# Designing a nanobody against a DUF4911 domain

A tyrosine at the end of a helix marks this largely helical site on a DUF4911 domain-containing protein from the bacterial candidate phyla. Every structure and binding effect described here is computed, and none is measured.

Target: MKNPVEPPEDTVALFVEMNEKDVHFLEMIIIAYDGVAHLRRDWFERDGRRFFKILVSPDLVDELRRILDNTKKYIQIGEIRTSL

Starting nanobody: QVQLQESGGGLVQAGDSLRLSCTTSGSIFGSSAVGWFRQAPGEEREFGASITRSGRTEYADSVKGRFTISRDNAKNTVYLQMNSLKAEDTAVYYCAALNVRGGRDGQIHIYWGQGTQVTVSS

Modelled complex:
């Protein structure tokens, strides 16, 4: 509980359906946007589908969605959810 | 106007090393990342390794510990040192430069080189 740094309380989570093999590629893209979001490497399974969590500031959510849409040219990205 | 040139590919034996080079034109080191990808015949293009402008690196699990990505900003060149090569590393290796502008515009420009063949025989 006494973590040295806590995320801003206004951080939003997006859960992105994608293949684990592509996570490093997506992370490269996100990091290139100089801190737009933080991709979590652990995954969540729901109904046989895998989701990866991305933390983002509320005022950057639209940019992140646009980045994800643009990334679909290169990797398969499925459903994007705000909750599991 | 990003120009990418890969070099260093070739035919080698399993266990050998190779170093690939990706030489880039100026704006790529004003942008955010360079990566190496590979594609074997009949397969999808696969991420291998990347390095950011600040030097942060990422590797696919299949190459971690054997491949090392590095950059030389003075030469606008990114290297991929490939050690302990295996037959399954046979692929065309592509350099890719990721050019992004501002944190909010969402635009991604990925520039690909033509690729360099790496063939690892047993």
């Amino acid at each position: 509980m006494k973590n040295p740094v806590e995320p801003p309380e206004d951080t939003v989570a997006l859960f992105v359906e994608m293949n684990e093999k592509d996570v490093h590629f997506l992370e490269m893209i996100i990091i290139a946007y100089d801190g737009v979001a933080h991709l979590r490497r652990d995954w969540f399974e729901r109904d046989g589908r895998r989701f990866f969590k991305i933390l983002v500031s509320p005022d950057l959510v639209d940019e992140l969605r646009r980045i994800l849409d643009n990334t679909k040219k290169y990797i398969q990205i499925g459903e994007i959810r705000t909750s599991l | 106007q990003v120009q990418l040139q890969e070099s260093g590919g070739g035919l080698v034996q399993a266990g050998d090393s190779l170093r690939l080079s990706c030489t880039t034109s100026g704006s790529i080191f004003g942008s955010s990342a360079v990566g190496w990808f590979r594609q074997a015949p009949g397969e999808e293009r696969e991420f291998g390794a990347s390095i950011t402008r600040s030097g942060r690196t990422e590797y696919a699990d299949s190459v971690k510990g054997r491949f090392t990505i590095s950059r030389d900003n003075a030469k606008n060149t990114v290297y991929l040192q490939m050690n302990s090569l295996k037959a399954e590393d046979t692929a065309v290796y592509y350099c890719a430069a990721l050019n992004v502008r501002g944190g909010r515009d969402g635009q991604i420009h990925i520039y690909w080189g033509q690729g360099t063949q790496v063939t690892v025989s047993s």

Numbering is sequential along each chain, not an antibody scheme. The starting binder covers target F25 and M28 with framework residues, meets target E27 and I31 with CDR2, and lays CDR3 against the tyrosine, target Y33. Substitutions are always in the binder, and each candidate is built on and compared with the current lead, initially the starting nanobody.

## 1. V100->I

V100 in CDR3 rests on target A32 and Y33. With isoleucine, the candidate ranks about the same and is not kept. I100 touches the same pair, so the extra carbon apparently adds little.

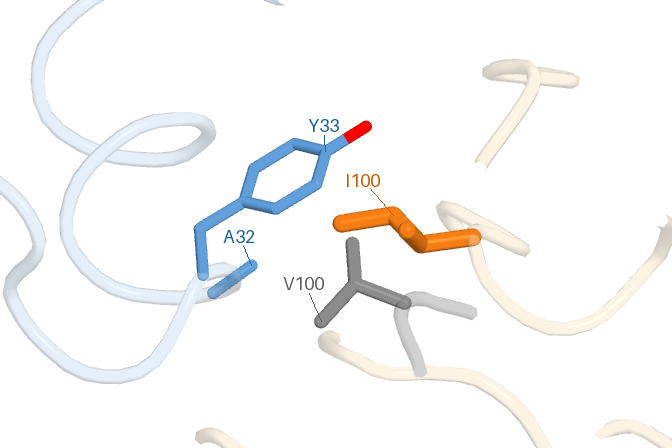
V100->I beside target A32 and Y33, with the old side chain gray, the new one orange and target residues blue. These views use one predicted model apiece and draw its polar contacts as dashes; the description keeps to bonds found in a majority of the models.

## 2. G106->E

G106 in CDR3 hydrogen-bonds through its backbone to target Y33 and N70. The score is essentially unchanged, and the lead stands. E106 forms a salt bridge with target R66 but sits near the like-charged target E63, so attraction and repulsion may cancel.

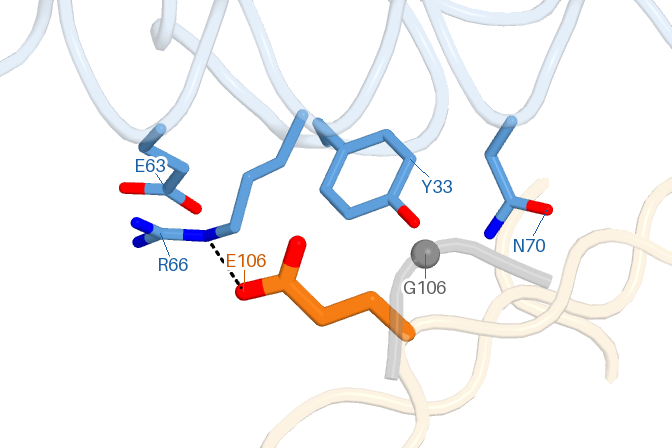
G106->E with target Y33, E63, R66 and N70.

## 3. G35->S + D105->N

G35 in CDR1 grazes target M28, and the backbone of D105 in CDR3 bonds to target R66. The model finds binding about as likely, so neither substitution is kept. S35 reaches M28 and the backbone bond at 105 moves to target N70, seemingly an even trade.

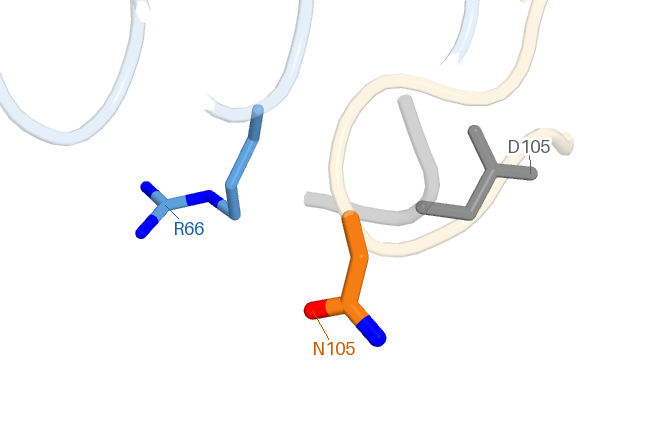
D105->N near target R66.

## 4. S50->R + G102->K + D105->E

S50 in CDR2 lies against target M28, while in CDR3, G102 skims target Y33 and D105 bonds to target R66. This combination is expected to hurt. No reliable pose emerges, so contacts cannot explain the result, though arginine may be too large beside M28.

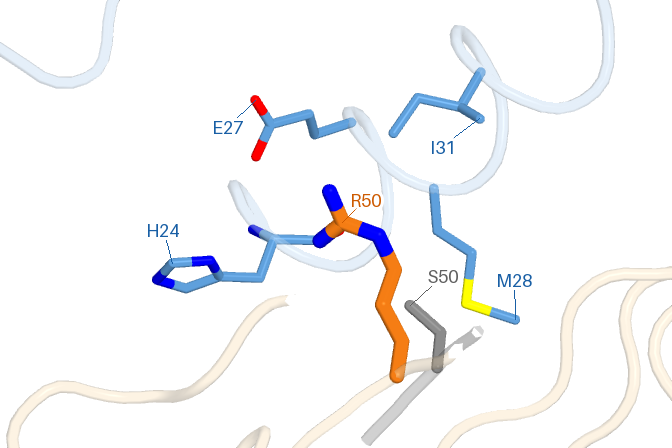
S50->R with target H24, E27, M28 and I31.

## 5. E58->L + G106->W

E58 in CDR2 pairs with target R41 but lies near the negative target E27; G106 offers only backbone bonds. The candidate is far superior by the score and becomes the current lead.

L58 packs against target H24, E27 and M28. W106 keeps the backbone bonds and fills the space among target Y33, E63, R66 and I67. Relieving repulsion and burying more nonpolar surface probably both contribute, but their shares are unknown.

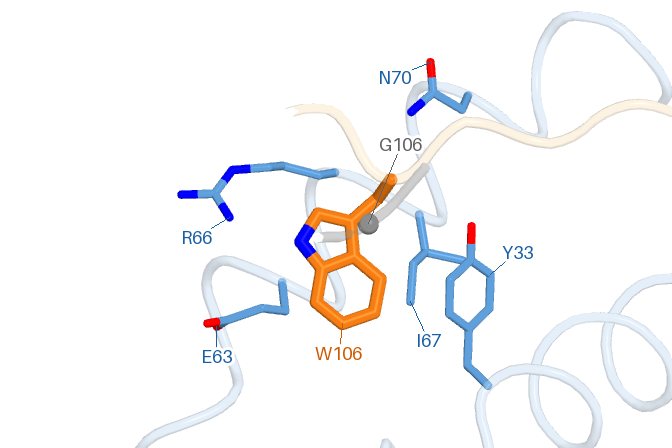
G106->W among target Y33, E63, R66, I67 and N70.

## 6. L98->M

L98 in CDR3 contacts target M28 and I29. Methionine ranks worse. It has the same partners, so the contacts leave the loss unexplained; a more flexible side chain may cost more to hold still.

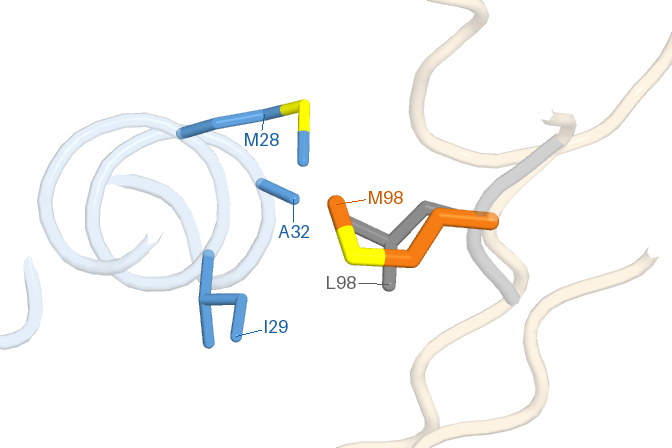
L98->M beside target M28, I29 and A32.

## 7. L58->R

L58 covers target H24, E27 and M28. With arginine, the design is far less likely to bind, by the model. R58 gains a salt bridge with E27 but leaves H24 and M28, and binder F47 and S50 also lose M28. Nonpolar packing seems to matter more here than charge pairing.

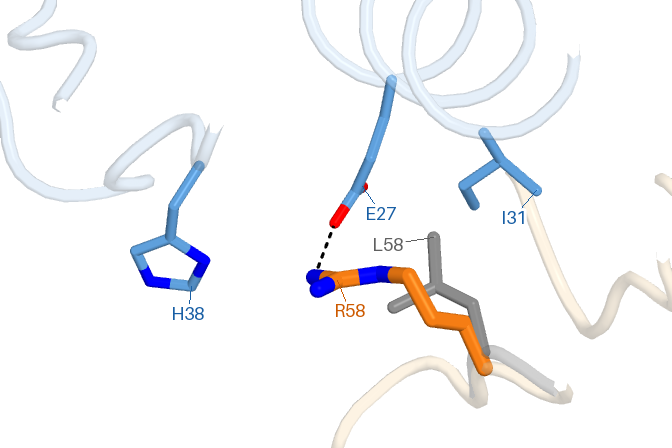
L58->R with target E27, I31 and H38.

## 8. S50->N + G102->D + D105->E

In the lead, S50 touches target M28, G102 brushes target Y33, and the D105 backbone now bonds to target N70. The candidate ranks far worse. N50 still meets M28, but neither D102 nor E105 holds a steady contact. CDR3 may be loosened, although no single substitution can be blamed.

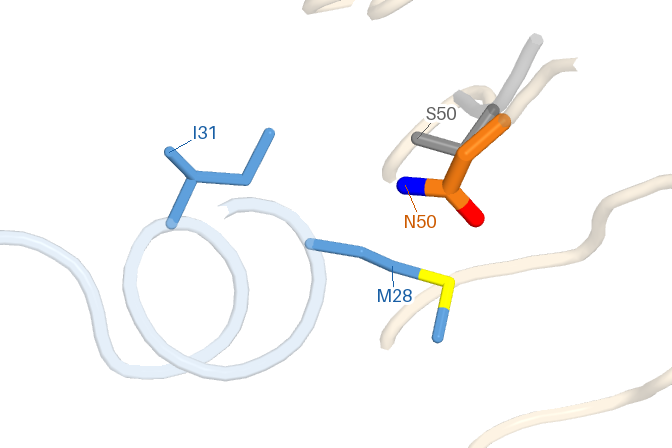
S50->N beside target M28 and I31.

## 9. A33->M

Binder A33 in CDR1 only grazes target A32. The substitution is inferior by the score. M33 reaches target M28 and I31, but binder T52 loses I31, suggesting that the added bulk crowds a neighbour.

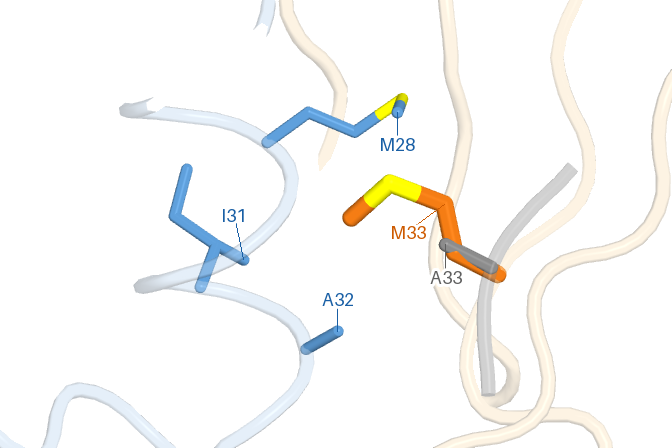
A33->M with target M28, I31 and A32.

## 10. Q107->D + I108->F + I110->L

All three lie in CDR3. The Q107 backbone bonds to target Y33; I108 sits among target I29, Y33, N70, T71 and Y74; I110 rests on target F25 and Y74. Together the substitutions are expected to help, and this candidate takes the lead.

D107 keeps its backbone bond and adds a salt bridge with target K73. F108 occupies much the same pocket, without Y33, and L110 retains both partners. The charge pair or a snugger nonpolar fit could account for the gain.

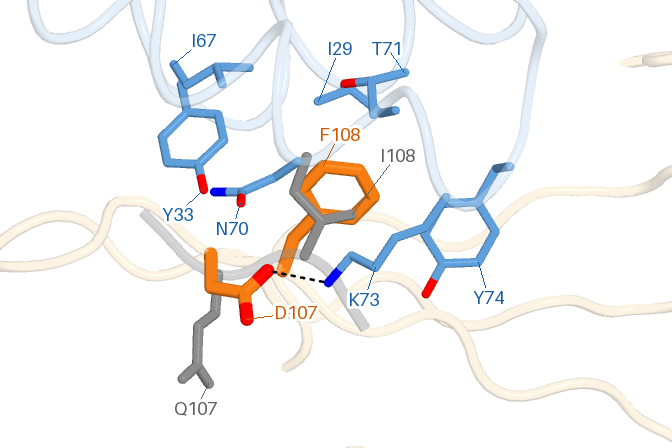
I108->F + Q107->D with target I29, Y33, N70, T71, K73 and Y74.

## 11. T52->A

T52 in CDR2 leans on target I31. The ranking hardly moves, and threonine stays. A52 nearly loses I31, so this contact appears to contribute little.

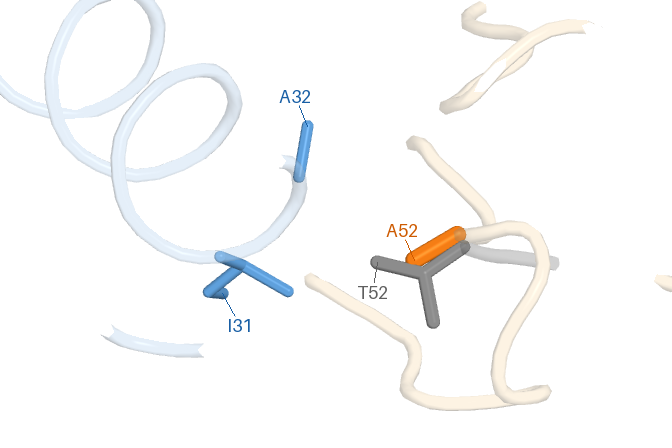
T52->A beside target I31 and A32.

## 12. L98->H + D105->L

L98 packs against target M28 and I29, and the D105 backbone bonds to target N70. By the model, binding becomes much less likely. Both new residues bond to target Y33, but position 98 leaves M28, and binder V100, R101 and R104 each lose a contact. A polar ring may suit this nonpolar patch poorly, though L105 could share the blame.

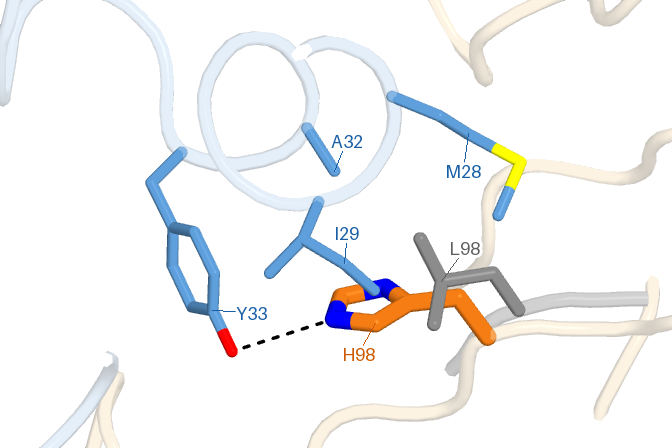
L98->H with target M28, I29, A32 and Y33.

## 13. S50->R + R101->I + D107->N

S50 touches target M28. In CDR3, R101 and D107 make backbone bonds to target Y33, and D107 also pairs with target K73. The candidate is far inferior by the score, with no dependable pose to interpret. Both candidates carrying R50 lack one, which casts suspicion on it without isolating it.

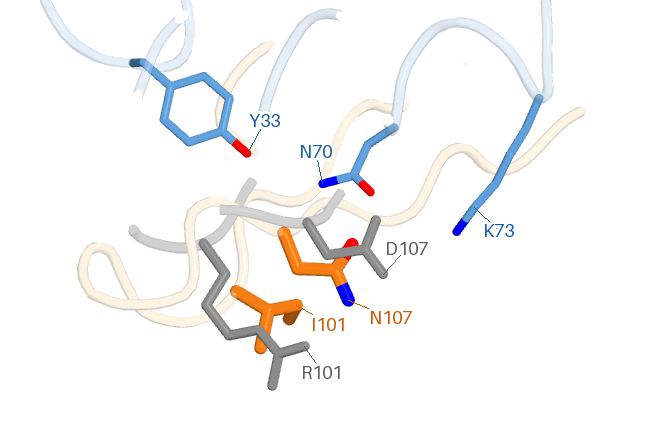
D107->N + R101->I near target Y33, N70 and K73.

## 14. L110->G

L110 lies against target F25 and Y74. Removing its side chain is expected to hurt greatly. G110 makes no lasting contact, the pose shifts, and binder R101, R104 and D105 lose backbone bonds. The leucine probably anchors the loop between the two aromatic rings.

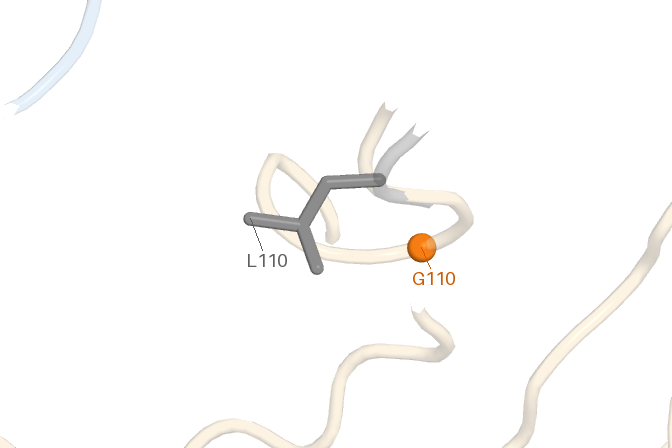
L110->G, with no target residue close enough to be drawn.

## 15. L58->A + L98->P

Both leucines touch target M28, with L58 also on target H24 and E27, and L98 on target I29. The pair ranks far worse. A58 scarcely reaches H24, while P98 meets I29 and target A32. Both leave M28, as does binder F47, so uncovering that methionine is a plausible cause.

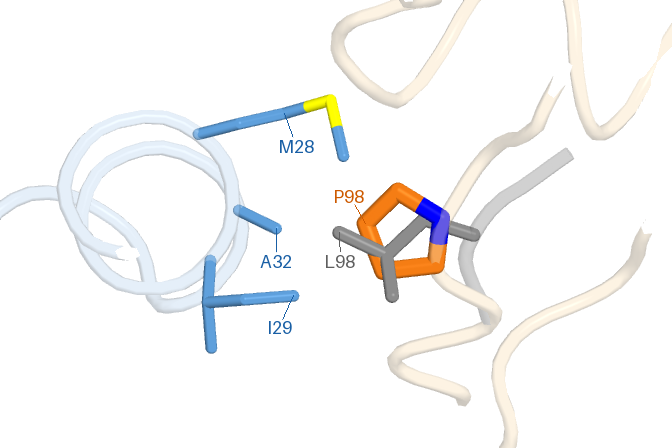
L98->P beside target M28, I29 and A32.

## 16. G102->R

G102 makes only glancing contact with target Y33. Arginine is superior by the score, giving a new lead. R102 packs against Y33 and hydrogen-bonds to its backbone, which likely explains the gain. The earlier lysine and aspartate came with other substitutions, so they cannot show whether charge itself matters.

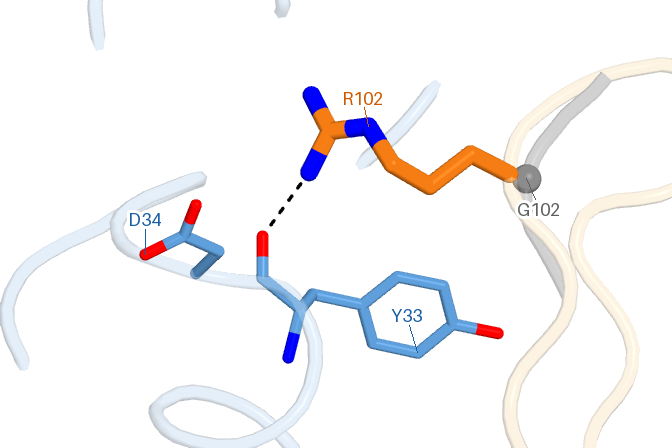
G102->R with target Y33 and D34.

## 17. A33->F + F108->I

Binder A33 lies just within reach of target A32, and F108 sits among target I29, N70, T71 and Y74. The model rates this candidate far less likely to bind. F33 presses on target M28, binder L58 loses target H24, and I108 adds backbone bonds. Since isoleucine served in earlier leads and methionine at 33 also ranked worse, crowding at 33 is the likelier cause, though unproven.

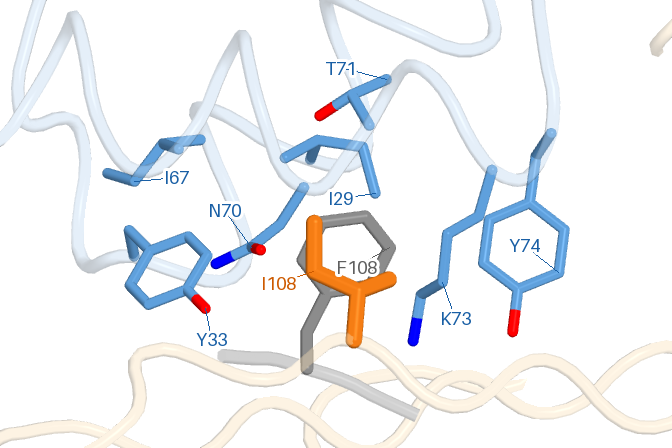
F108->I among target I29, Y33, N70, T71, K73 and Y74.

## The resulting design

Candidate 16 is the best overall, ranking far better than the start, with a confidently predicted interface. It carries E58->L + G102->R + G106->W + Q107->D + I108->F + I110->L.

Final nanobody: QVQLQESGGGLVQAGDSLRLSCTTSGSIFGSSAVGWFRQAPGEEREFGASITRSGRTLYADSVKGRFTISRDNAKNTVYLQMNSLKAEDTAVYYCAALNVRRGRDWDFHLYWGQGTQVTVSS

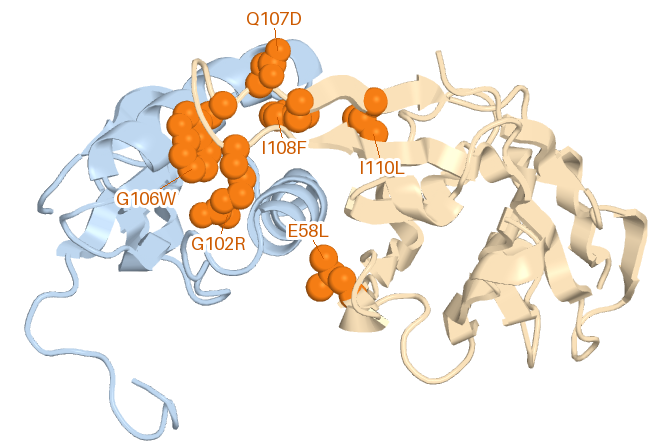
The final complex, with the target pale blue, the binder pale orange and side chains that differ from the start as orange spheres.

## What the target wants

The predictions favor nonpolar cover over target M28, supplied by binder L58 and L98 alongside framework F37 and F47. They also favor a hydrophobic side chain at binder 110, against target F25 and Y74. Single substitutions support all three leucines.

Around target Y33, they favor R102 and a CDR3 whose backbone stays hydrogen-bonded to the target. W106 against target Y33, R66 and I67, and F108 beside target I29 and Y74, provide aromatic packing, although each arrived in a combination. D107 did too, and its salt bridge with target K73 is absent from the final model.

Binder positions 52 and 100 tolerate modest changes. The predictions argue against bulk at binder 33 and, less certainly, 50, against removing the side chain at 110, and against trading the packing at 58 for a salt bridge.